Q: Which surface of the target, the probable transcriptional regulatory protein SilR from Pseudomonadota, is there for the binder to cover? The target sequence is: MKTLTSGEIAKYCDVNLRTVIRWIDSGRLKGYKLPGGGNNRVKEEDFLAFLQDNELPIPADFQSKETRVLIVDDELQVAKAISRVTTRAGFKSVIATDPFMAGALLTSFKPQLMTLDLSMPGVNGYDIVKFARHDYDDKSLKILIISALGEEQRQQALDLGADMSLPKPFSNKELLNTIESLLVK

The starting binder, an antibody Fv, is: VH: EVQLVQSGAEVKKPGDSLKISCKGSGYNFINHWIGWVRQKPGKGLEWMGIINPYKGSTRYSPSSLGQVSISVDKSISTAYLQWSSLKASDTAMYYCARLPNPGFLGPLDVGFGYWGQGTLVTVSS VL: QSVLTQPPSVSAAPGQKVTISCSGSNSNIGKYDVSWYQQLPETAPKLLIYENDLRASGIPDRFSGSKSGTSATLGITGLQTGDEADYYCGTWEGSKSVAVFGTGTKVTVL

Predicted starting complex, target first:
């Protein structure tokens, strides 16, 4: 298991070593001591979670090569079906069944791809596309519309800034091919 | 060495717009929050607001909310304080300051360890 | 709105000790660490004390800080004419997550 010293963390975060020790002692950063040693150790996964939870930049040494996919659909069975395809393809996926959860996960999960259903109850899917393009600060995010709505409605989402659309129903092969074509660029 | 260098003094009239700057150097700019503090003539220090340069998220004091805008341009390591319409009561010295620790508000660390030199803004008719 | 209350002024002869109180509440000093700032005439504030009792780099040990309950104290021993300045405490405010400064104390060296 890969671990970091307090000194390494201090360097990555550009803070005093004493600050990192205080984070560990307060329990804000999960750490432990090696037997017979005085130095704290922090598991890499705990450090990365700490950075994410505190809105701190992820150092280049730890930037994931795994592509992250946010799946937004209020129909949990559909979202799970999409998640099975993305997971089998080696992507890291999370599901949001409502727009508040989707907004939170955009900021905390930092996906490269979001799949978005336009026809969620009580929600204007076009507003989610506009939010992602105007208010969210990562313009490289790929947005795939997955909807049972007609071609005109899907085209409207593309006009607002979505990258591609896929009509429901779809096959697993269609879904995977579409996702891969979006992420090659 | 950590430095915060502010733009020069300003003489303005009521109703004018203004944008003053605070350029950070000697550290990783996006790892640390930048705050703005004002000091009206003969008065104490008053916190105005703070920004996370990595995320762009801001928090304002009640007296500053809706009165000023805090922003960053992280490509040039610079924070800004901006008014759309100055008032005579905006006459003050304005300081930027960096938190000693990244990204935390609250119980972890609250000190402003590095301060800019100040920007005097005078608003008179 | 919460306010950190400091005495408006304190004075003492050179070599003496002064203390500066900073009174707050459970939503600020009782919850968060306290810092202290020195502002010499015509200059930007300078951090003296952070995390209640830790001296900033280059600050001599005749400056000390402490916190008890909802109050904090800055102590200056061996008072020198160069210590004549305004002193501010600072911390964060609870549910609003905003910074707050004390009302300020002018130290005069007699």
């Amino acid at each position: 298991m890969k671990t970091l010293t307090s000194g390494e963390i201090a360097k990555y975060c550009d803070v005093n070593l004493r600050t990192v020790i205080r984070w560990i002692d307060s329990g804000r950063l999960k750490g432990y001591k090696l037997p017979g040693g005085g130095n704290n150790r922090v598991k890499e996964e705990d450090f990365l979670a700490f950075l994410q939870d505190n809105e701190l930049p992820i150092p280049a040494d730890f930037q994931s090569k795994e592509t992250r996919v946010l799946i937004v659909d209020d129909e949990l069975q559909v979202a799970k079906a999409i998640s099975r395809v993305t997971t089998r393809a080696g992507f890291k996926s999370v599901i949001a069944t409502d727009p508040f959860m989707a907004g939170a996960l955009l900021t905390s999960f930092k996906p490269q791809l979001m799949t978005l259903d336009l026809s969620m109850p009580g929600v204007n899917g076009y507003d989610i596309v506009k939010f992602a393009r105007h208010d969210y600060d990562d313009k490289s995010l790929k947005i795939l519309i997955i909807s049972a709505l007609g071609e005109e409605q899907r085209q409207q989402a593309l006009d607002l800034g979505a990258d591609m659309s896929l009509p429901k129903p779809f096959s697993n092969k269609e879904l995977l091919n579409t996702i891969e074509s979006l992420l090659v660029k | 060495e950590v430095q915060l260098v502010q733009s020069g003094a300003e003489v303005k009239k009521p109703g004018d717009s203004l944008k003053i700057s605070c350029k950070g150097s000697g550290y990783n700019f996006i790892n640390h929050w930048i705050g703005w503090v004002r000091q009206k003539p003969g008065k104490g220090l008053e916190w105005m607001g703070i920004i996370n340069p990595y995320k762009g998220s801001t928090r304002y004091s009640p007296s500053s909310l809706g009165q000023v805008s805090i922003s960053v341009d992280k490509s040039i390591s610079t924070a800004y304080l901006q008014w759309s319409s100055l008032k005579a009561s905006d006459t003050a010295m304005y300081y930027c300051a960096r938190l000693p620790n990244p990204g935390f508000l609250g119980p972890l660390d609250v000190g402003f360890g590095y301060w800019g030199q100040g920007t005097l803004v005078t608003v008179s008719s | 709105q919460s306010v950190l209350t400091q005495p408006p002024s304190v004075s003492a002869a050179p070599g003496q000790k002064v203390t500066i109180s900073c009174s707050g509440s459970n939503s600020n000093i009782g919850k968060y660490d306290v810092s202290w700032y020195q502002q010499l005439p015509e200059t930007a504030p300078k951090l003296l004390i952070y995390e209640n009792d830790l001296r900033a780099s280059g600050i001599p040990d005749r400056f000390s800080g402490s916190k008890s309950g909802t109050s904090a104290t800055l102590g200056i021993t061996g008072l020198q004419t160069g210590d004549e300045a305004d002193y501010y405490c600072g911390t964060w405010e609870g549910s609003k997550s905003v910074a707050v400064f004390g009302t300020g104390t002018k130290v005069t060296v007699l």

A: It is a patch of helices and loops near the target's N-terminus, though the starting binder has no reliable placement anywhere. All structures and binding outcomes here are computational predictions, not measurements. Numbering runs sequentially along each chain, without an antibody scheme.

Q: The first trial puts histidine in place of heavy-chain Lys55, phenylalanine in place of Pro102, isoleucine in place of Pro107 and leucine in place of Asp109. What happens?

A: It scores below the start, which remains the working design. CDR-H3 becomes more hydrophobic, but the binder still cannot be placed, so contacts offer no explanation.

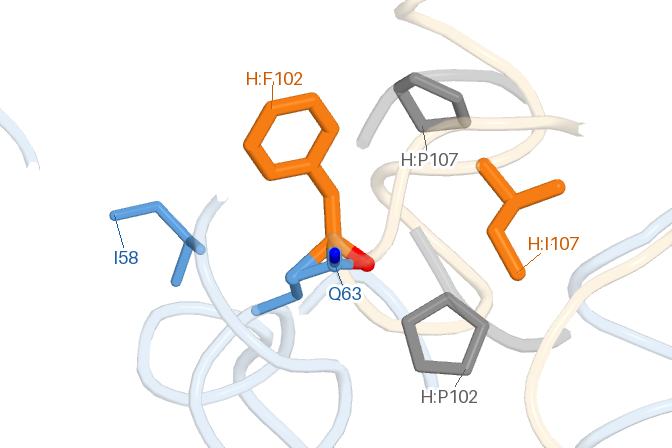
Phenylalanine and isoleucine in place of heavy-chain Pro102 and Pro107 appear near target Ile58 and Gln63, with old side chains gray, new ones orange and the target blue. Throughout, dashed lines are the polar contacts of just the one model drawn; the text counts only contacts that most of the models share.

Q: What about glutamine in place of heavy-chain Tyr27, and aspartate in place of Tyr54 and Asn101?

A: Computed binding goes down. The heavy-chain loops lose two rings and gain two negative charges without finding a dependable position.

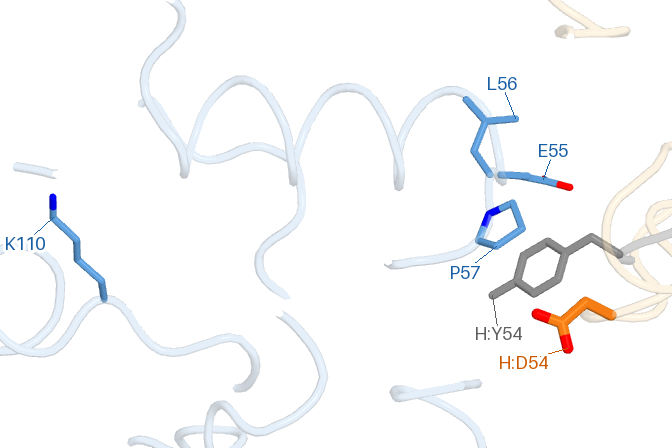
Aspartate in place of heavy-chain Tyr54 is shown with target Glu55, Leu56 and Pro57.

Q: And threonine in place of heavy-chain Tyr27, arginine in place of Pro102, tyrosine in place of Phe104 and proline in place of Leu108?

A: The set is computed to be unfavorable. Moving a rigid proline along CDR-H3 and adding charge leaves the placement uncertain.

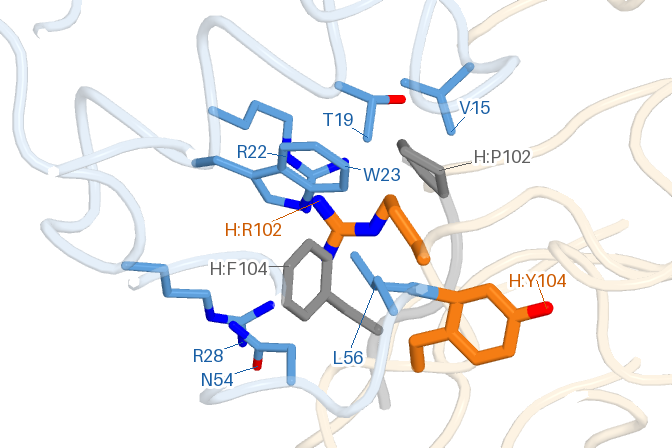
Arginine and tyrosine in place of heavy-chain Pro102 and Phe104 are shown with target Val15, Trp23 and Arg28.

Q: How about arginine in place of heavy-chain Gly103, phenylalanine in place of heavy-chain Leu108 and lysine in place of light-chain Tyr50?

A: These are expected to reduce affinity. They add bulk to CDR-H3 and charge to the light-chain framework, but no trustworthy interface emerges.

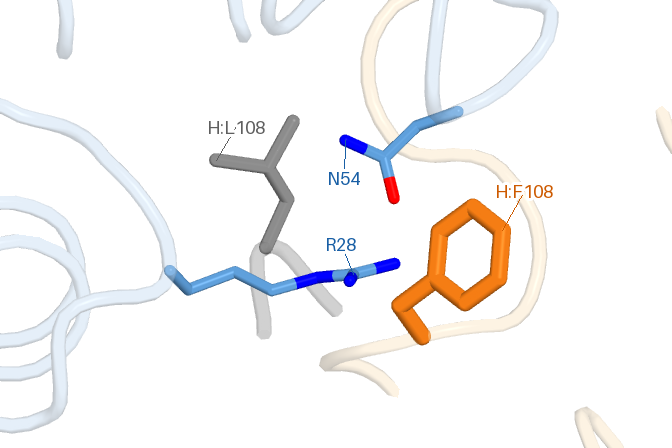
Phenylalanine in place of heavy-chain Leu108 is shown with target Arg28 and Asn54.

Q: Take aspartate in place of heavy-chain Ser57, tyrosine in place of light-chain Glu51 and histidine in place of light-chain Leu54.

A: That scores below the start. CDR-H2 gains an acid and CDR-L2 loses one, with the docking still unresolved.

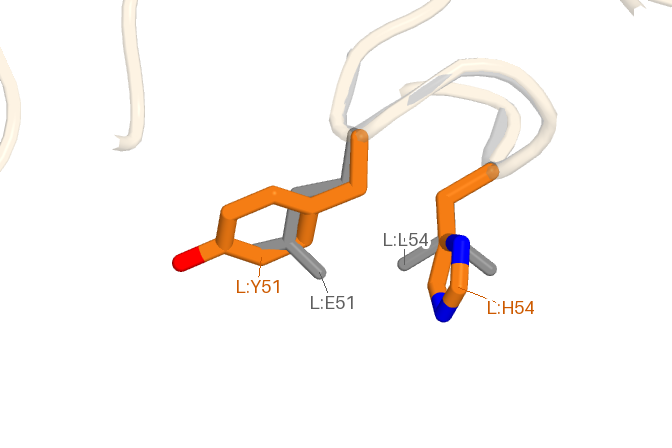
Tyrosine and histidine in place of light-chain Glu51 and Leu54 are shown, with no target residue near enough to draw.

Q: What follows from lysine in place of heavy-chain Asn31 and Tyr54, tyrosine in place of heavy-chain Phe104 and phenylalanine in place of light-chain Leu54?

A: Computed binding goes down. Extra positive charge in CDR-H1 and CDR-H2 yields no credible contacts to interpret.

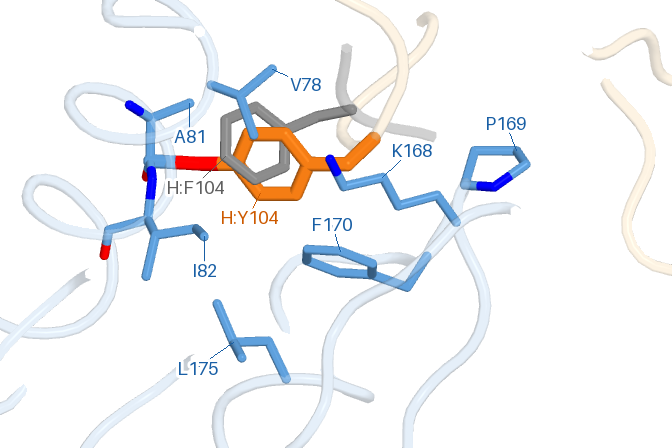
Tyrosine in place of heavy-chain Phe104 is shown with target Val78, Ile82 and Phe170.

Q: And tyrosine in place of heavy-chain His32, glutamate in place of Tyr54 and glycine in place of Pro102?

A: Together they are computed to be unfavorable. Glycine should loosen CDR-H3, but without a settled complex the cause is unknown.

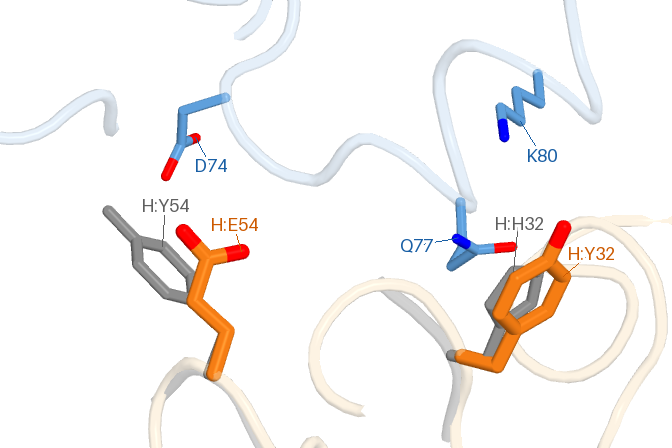
Glutamate and tyrosine in place of heavy-chain Tyr54 and His32 are shown with target Asp74, Gln77 and Lys80.

Q: What of methionine in place of heavy-chain Tyr54, glycine in place of light-chain Asp33 and phenylalanine in place of light-chain Leu54?

A: This trial scores below the start, still the working design. CDR-L1 loses an acid, and the binder's position stays doubtful.

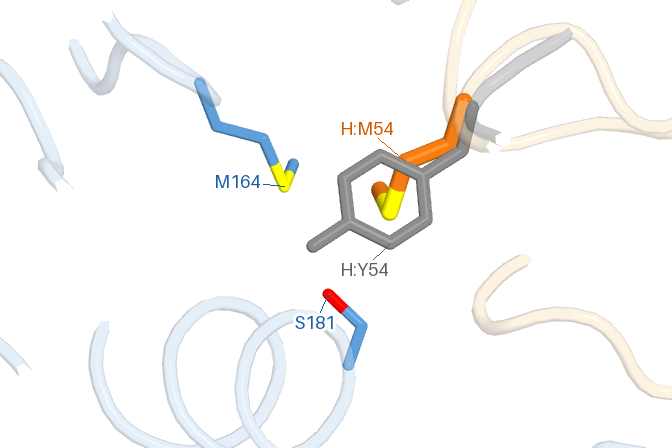
Methionine in place of heavy-chain Tyr54 is shown with target Met164 and Ser181.

Q: How about isoleucine in place of heavy-chain Pro100 and Leu105, with arginine in place of light-chain Ser95?

A: Computed binding goes up sharply, and this becomes the working design. The binder now has a defined position. In CDR-H3, Ile105 rests against target Trp23, Arg28, Phe50 and Asn54, where aromatic rings suit a hydrophobic side chain. Heavy-chain Ile100 only grazes target Asp14, and light-chain Arg95 makes no lasting contact. Losing the proline may let the loop reshape, but no single replacement can take the credit.

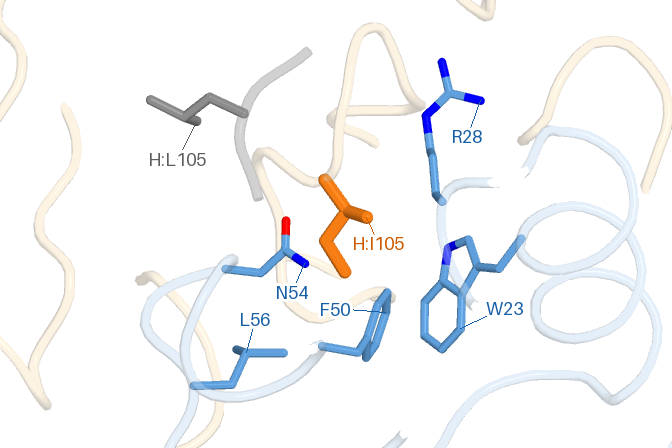
Isoleucine in place of heavy-chain Leu105 is shown with target Trp23, Arg28, Phe50 and Asn54.

Q: Next comes tyrosine in place of heavy-chain Asn101, asparagine in place of heavy-chain Leu108 and phenylalanine in place of light-chain Leu54.

A: That scores far below the working design and is dropped. Heavy-chain Asn101 and Leu108 lie against target Val15 and Trp23 respectively, and light-chain Leu54 against target Asn16 and Arg18. After the replacements, the binder has no reliable placement. The larger rings may crowd the interface, and asparagine may be a poor partner for tryptophan.

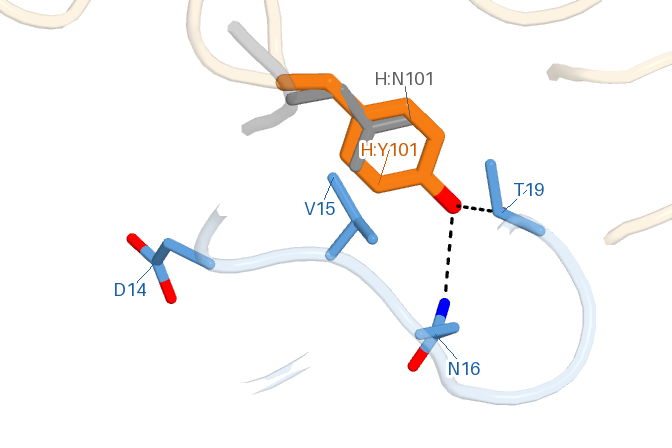
Tyrosine in place of heavy-chain Asn101 is shown with target Asp14, Val15, Asn16 and Thr19.

Q: What about arginine in place of heavy-chain Asn28, leucine in place of Ile30, and aspartate in place of Asn52 and Gly106?

A: They are expected to reduce affinity greatly and are not kept. Beforehand, heavy-chain Ile30 touches target Pro57, Asn52 hydrogen-bonds to the backbone of target Glu55, Gly106 brushes target Arg28, and Asn28 has no stable partner. Afterwards the docking is uncertain. One possible cause is that aspartate at 52 lacks asparagine's side-chain hydrogen-bond donor and brings negative charge near a glutamate.

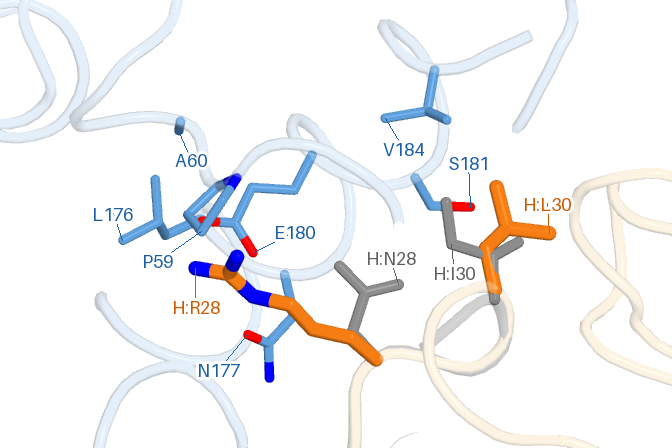
Arginine and leucine in place of heavy-chain Asn28 and Ile30 are shown with target Pro59, Ala60 and Glu180.

Q: And arginine in place of heavy-chain His32, alanine in place of Pro53 and aspartate in place of Gly106?

A: This scores above the working design and succeeds it. In CDR-H1, His32 only skims target Cys13 and Asp14, whereas the longer Arg32, rich in donors, hydrogen-bonds to both backbones. Heavy-chain position 53 has no stable contact either way, and 106 loses its light touch on target Arg28. Aspartate there is evidently tolerable, so it probably does not explain the previous trial alone.

CDR-H3 also rearranges: Phe104 now meets target Trp23, Arg28 and Phe50, while Ile105 leaves those two rings and Pro107 eases off that arginine. Either the new bonds or the aromatic packing could underlie the gain.

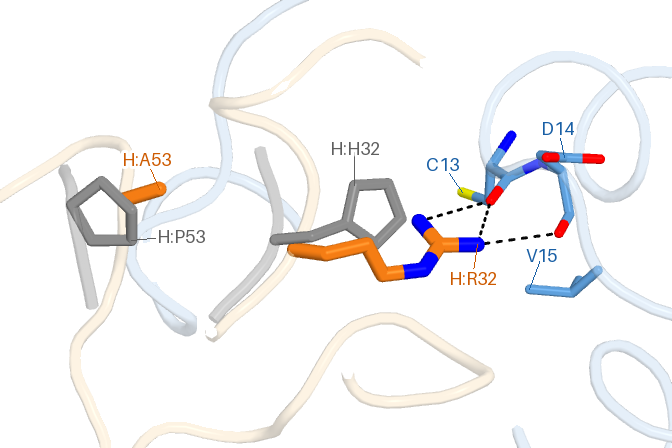
Arginine and alanine in place of heavy-chain His32 and Pro53 are shown with target Cys13, Asp14 and Val15.

Q: What happens with glycine in place of heavy-chain Pro107 and Leu108, alanine in place of light-chain Trp92 and aspartate in place of light-chain Gly94?

A: The set is computed to be favorable, giving a new working design. Contacts hardly explain why. A faint touch on target Arg28 passes from heavy-chain 107 to 108, Ile105 stops packing against target Asn54, and neither CDR-L3 position engages the target before or after. Heavy-chain Asp106 now forms a salt bridge with target Arg28, perhaps helped by the flexible glycines.

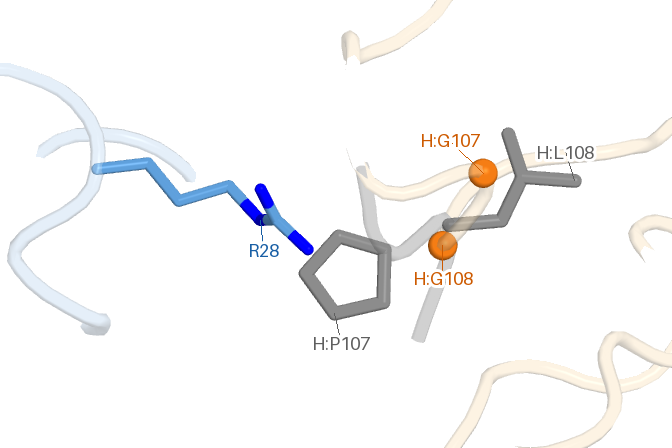
Glycines in place of heavy-chain Pro107 and Leu108 are shown with target Arg28.

Q: How about arginine in place of heavy-chain Ile30, glycine in place of Tyr54 and phenylalanine in place of Asp106?

A: Computed binding goes down steeply, so the working design stands. Heavy-chain Ile30 loses target Pro57, Tyr54 loses target Leu56 and Pro57, and the salt bridge from Asp106 disappears. None of the new residues holds a contact. The binder shifts, breaking the hydrogen bonds from heavy-chain Asn52 and Ser57 to target Glu55. New contacts, including heavy-chain Asn31 on target Pro57 and a salt bridge from heavy-chain Lys55 to target Glu55, apparently cannot compensate.

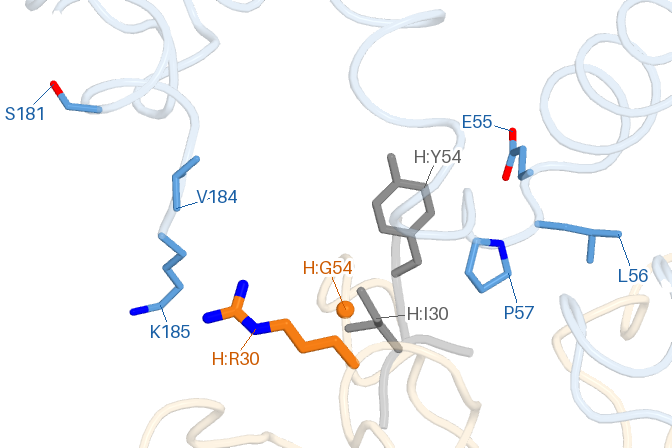
Glycine and arginine in place of heavy-chain Tyr54 and Ile30 are shown with target Glu55, Leu56 and Pro57.

Q: And isoleucine in place of heavy-chain Tyr54 and Asn101, with valine in place of Phe104?

A: The trial scores far below the working design and is set aside. Heavy-chain Ile54 keeps target Pro57 but loses Leu56, while Ile101 keeps target Val15. Phe104 covers target Trp23, Arg28, Phe50 and Asn54, but valine barely reaches the last of these. Heavy-chain Ile105 returns to the two rings, yet Ile30 lets go of target Pro57, and Lys55 and Ser57 of target Glu55. Smaller aliphatic side chains seem poor substitutes for broad aromatic ones here.

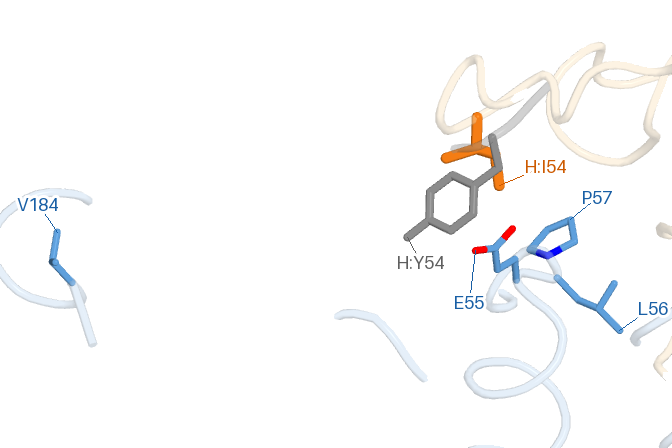
Isoleucine in place of heavy-chain Tyr54 is shown with target Glu55, Leu56 and Pro57.

Q: Which design comes out best?

A: The one combining the ninth, twelfth and thirteenth trials, which scores far above the start and has a confidently predicted interface: VH: EVQLVQSGAEVKKPGDSLKISCKGSGYNFINRWIGWVRQKPGKGLEWMGIINAYKGSTRYSPSSLGQVSISVDKSISTAYLQWSSLKASDTAMYYCARLINPGFIDGGDVGFGYWGQGTLVTVSS VL: QSVLTQPPSVSAAPGQKVTISCSGSNSNIGKYDVSWYQQLPETAPKLLIYENDLRASGIPDRFSGSKSGTSATLGITGLQTGDEADYYCGTAEDRKSVAVFGTGTKVTVL

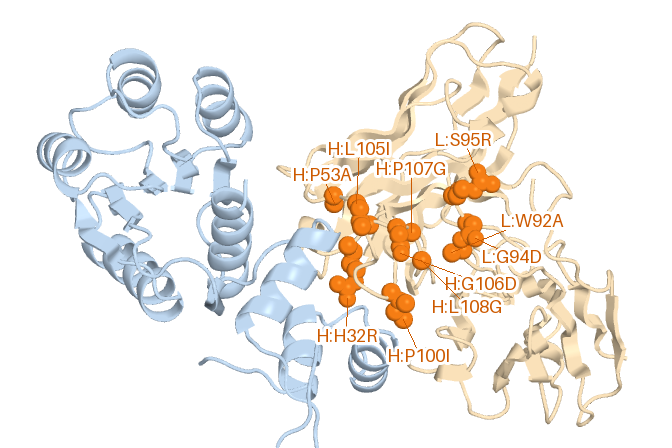
The final complex is shown with the target pale blue, the binder pale orange and side chains differing from the start as orange spheres.

Q: What does this target want from a binder?

A: The predictions favor an aromatic ring at heavy-chain 104 against target Trp23 and Phe50, with Pro102 and Ile105 packing alongside, and an acid at 106 facing target Arg28. They favor heavy-chain Ile30 and Tyr54 covering target Pro57, Asn52 and Ser57 hydrogen-bonding to target Glu55, and Arg32 reaching the backbone of target Cys13 and Asp14. Light-chain acids match the basic helix: Asp33 pairs with target Arg22, Asp53 with Arg18, and Glu51 with both.

The predictions argue against shrinking the rings at heavy-chain 54 and 104, adding charge at heavy-chain 30 or 52, or putting rings at heavy-chain 101 and light-chain 54. Every replacement comes in a group, so each of these preferences is an inference.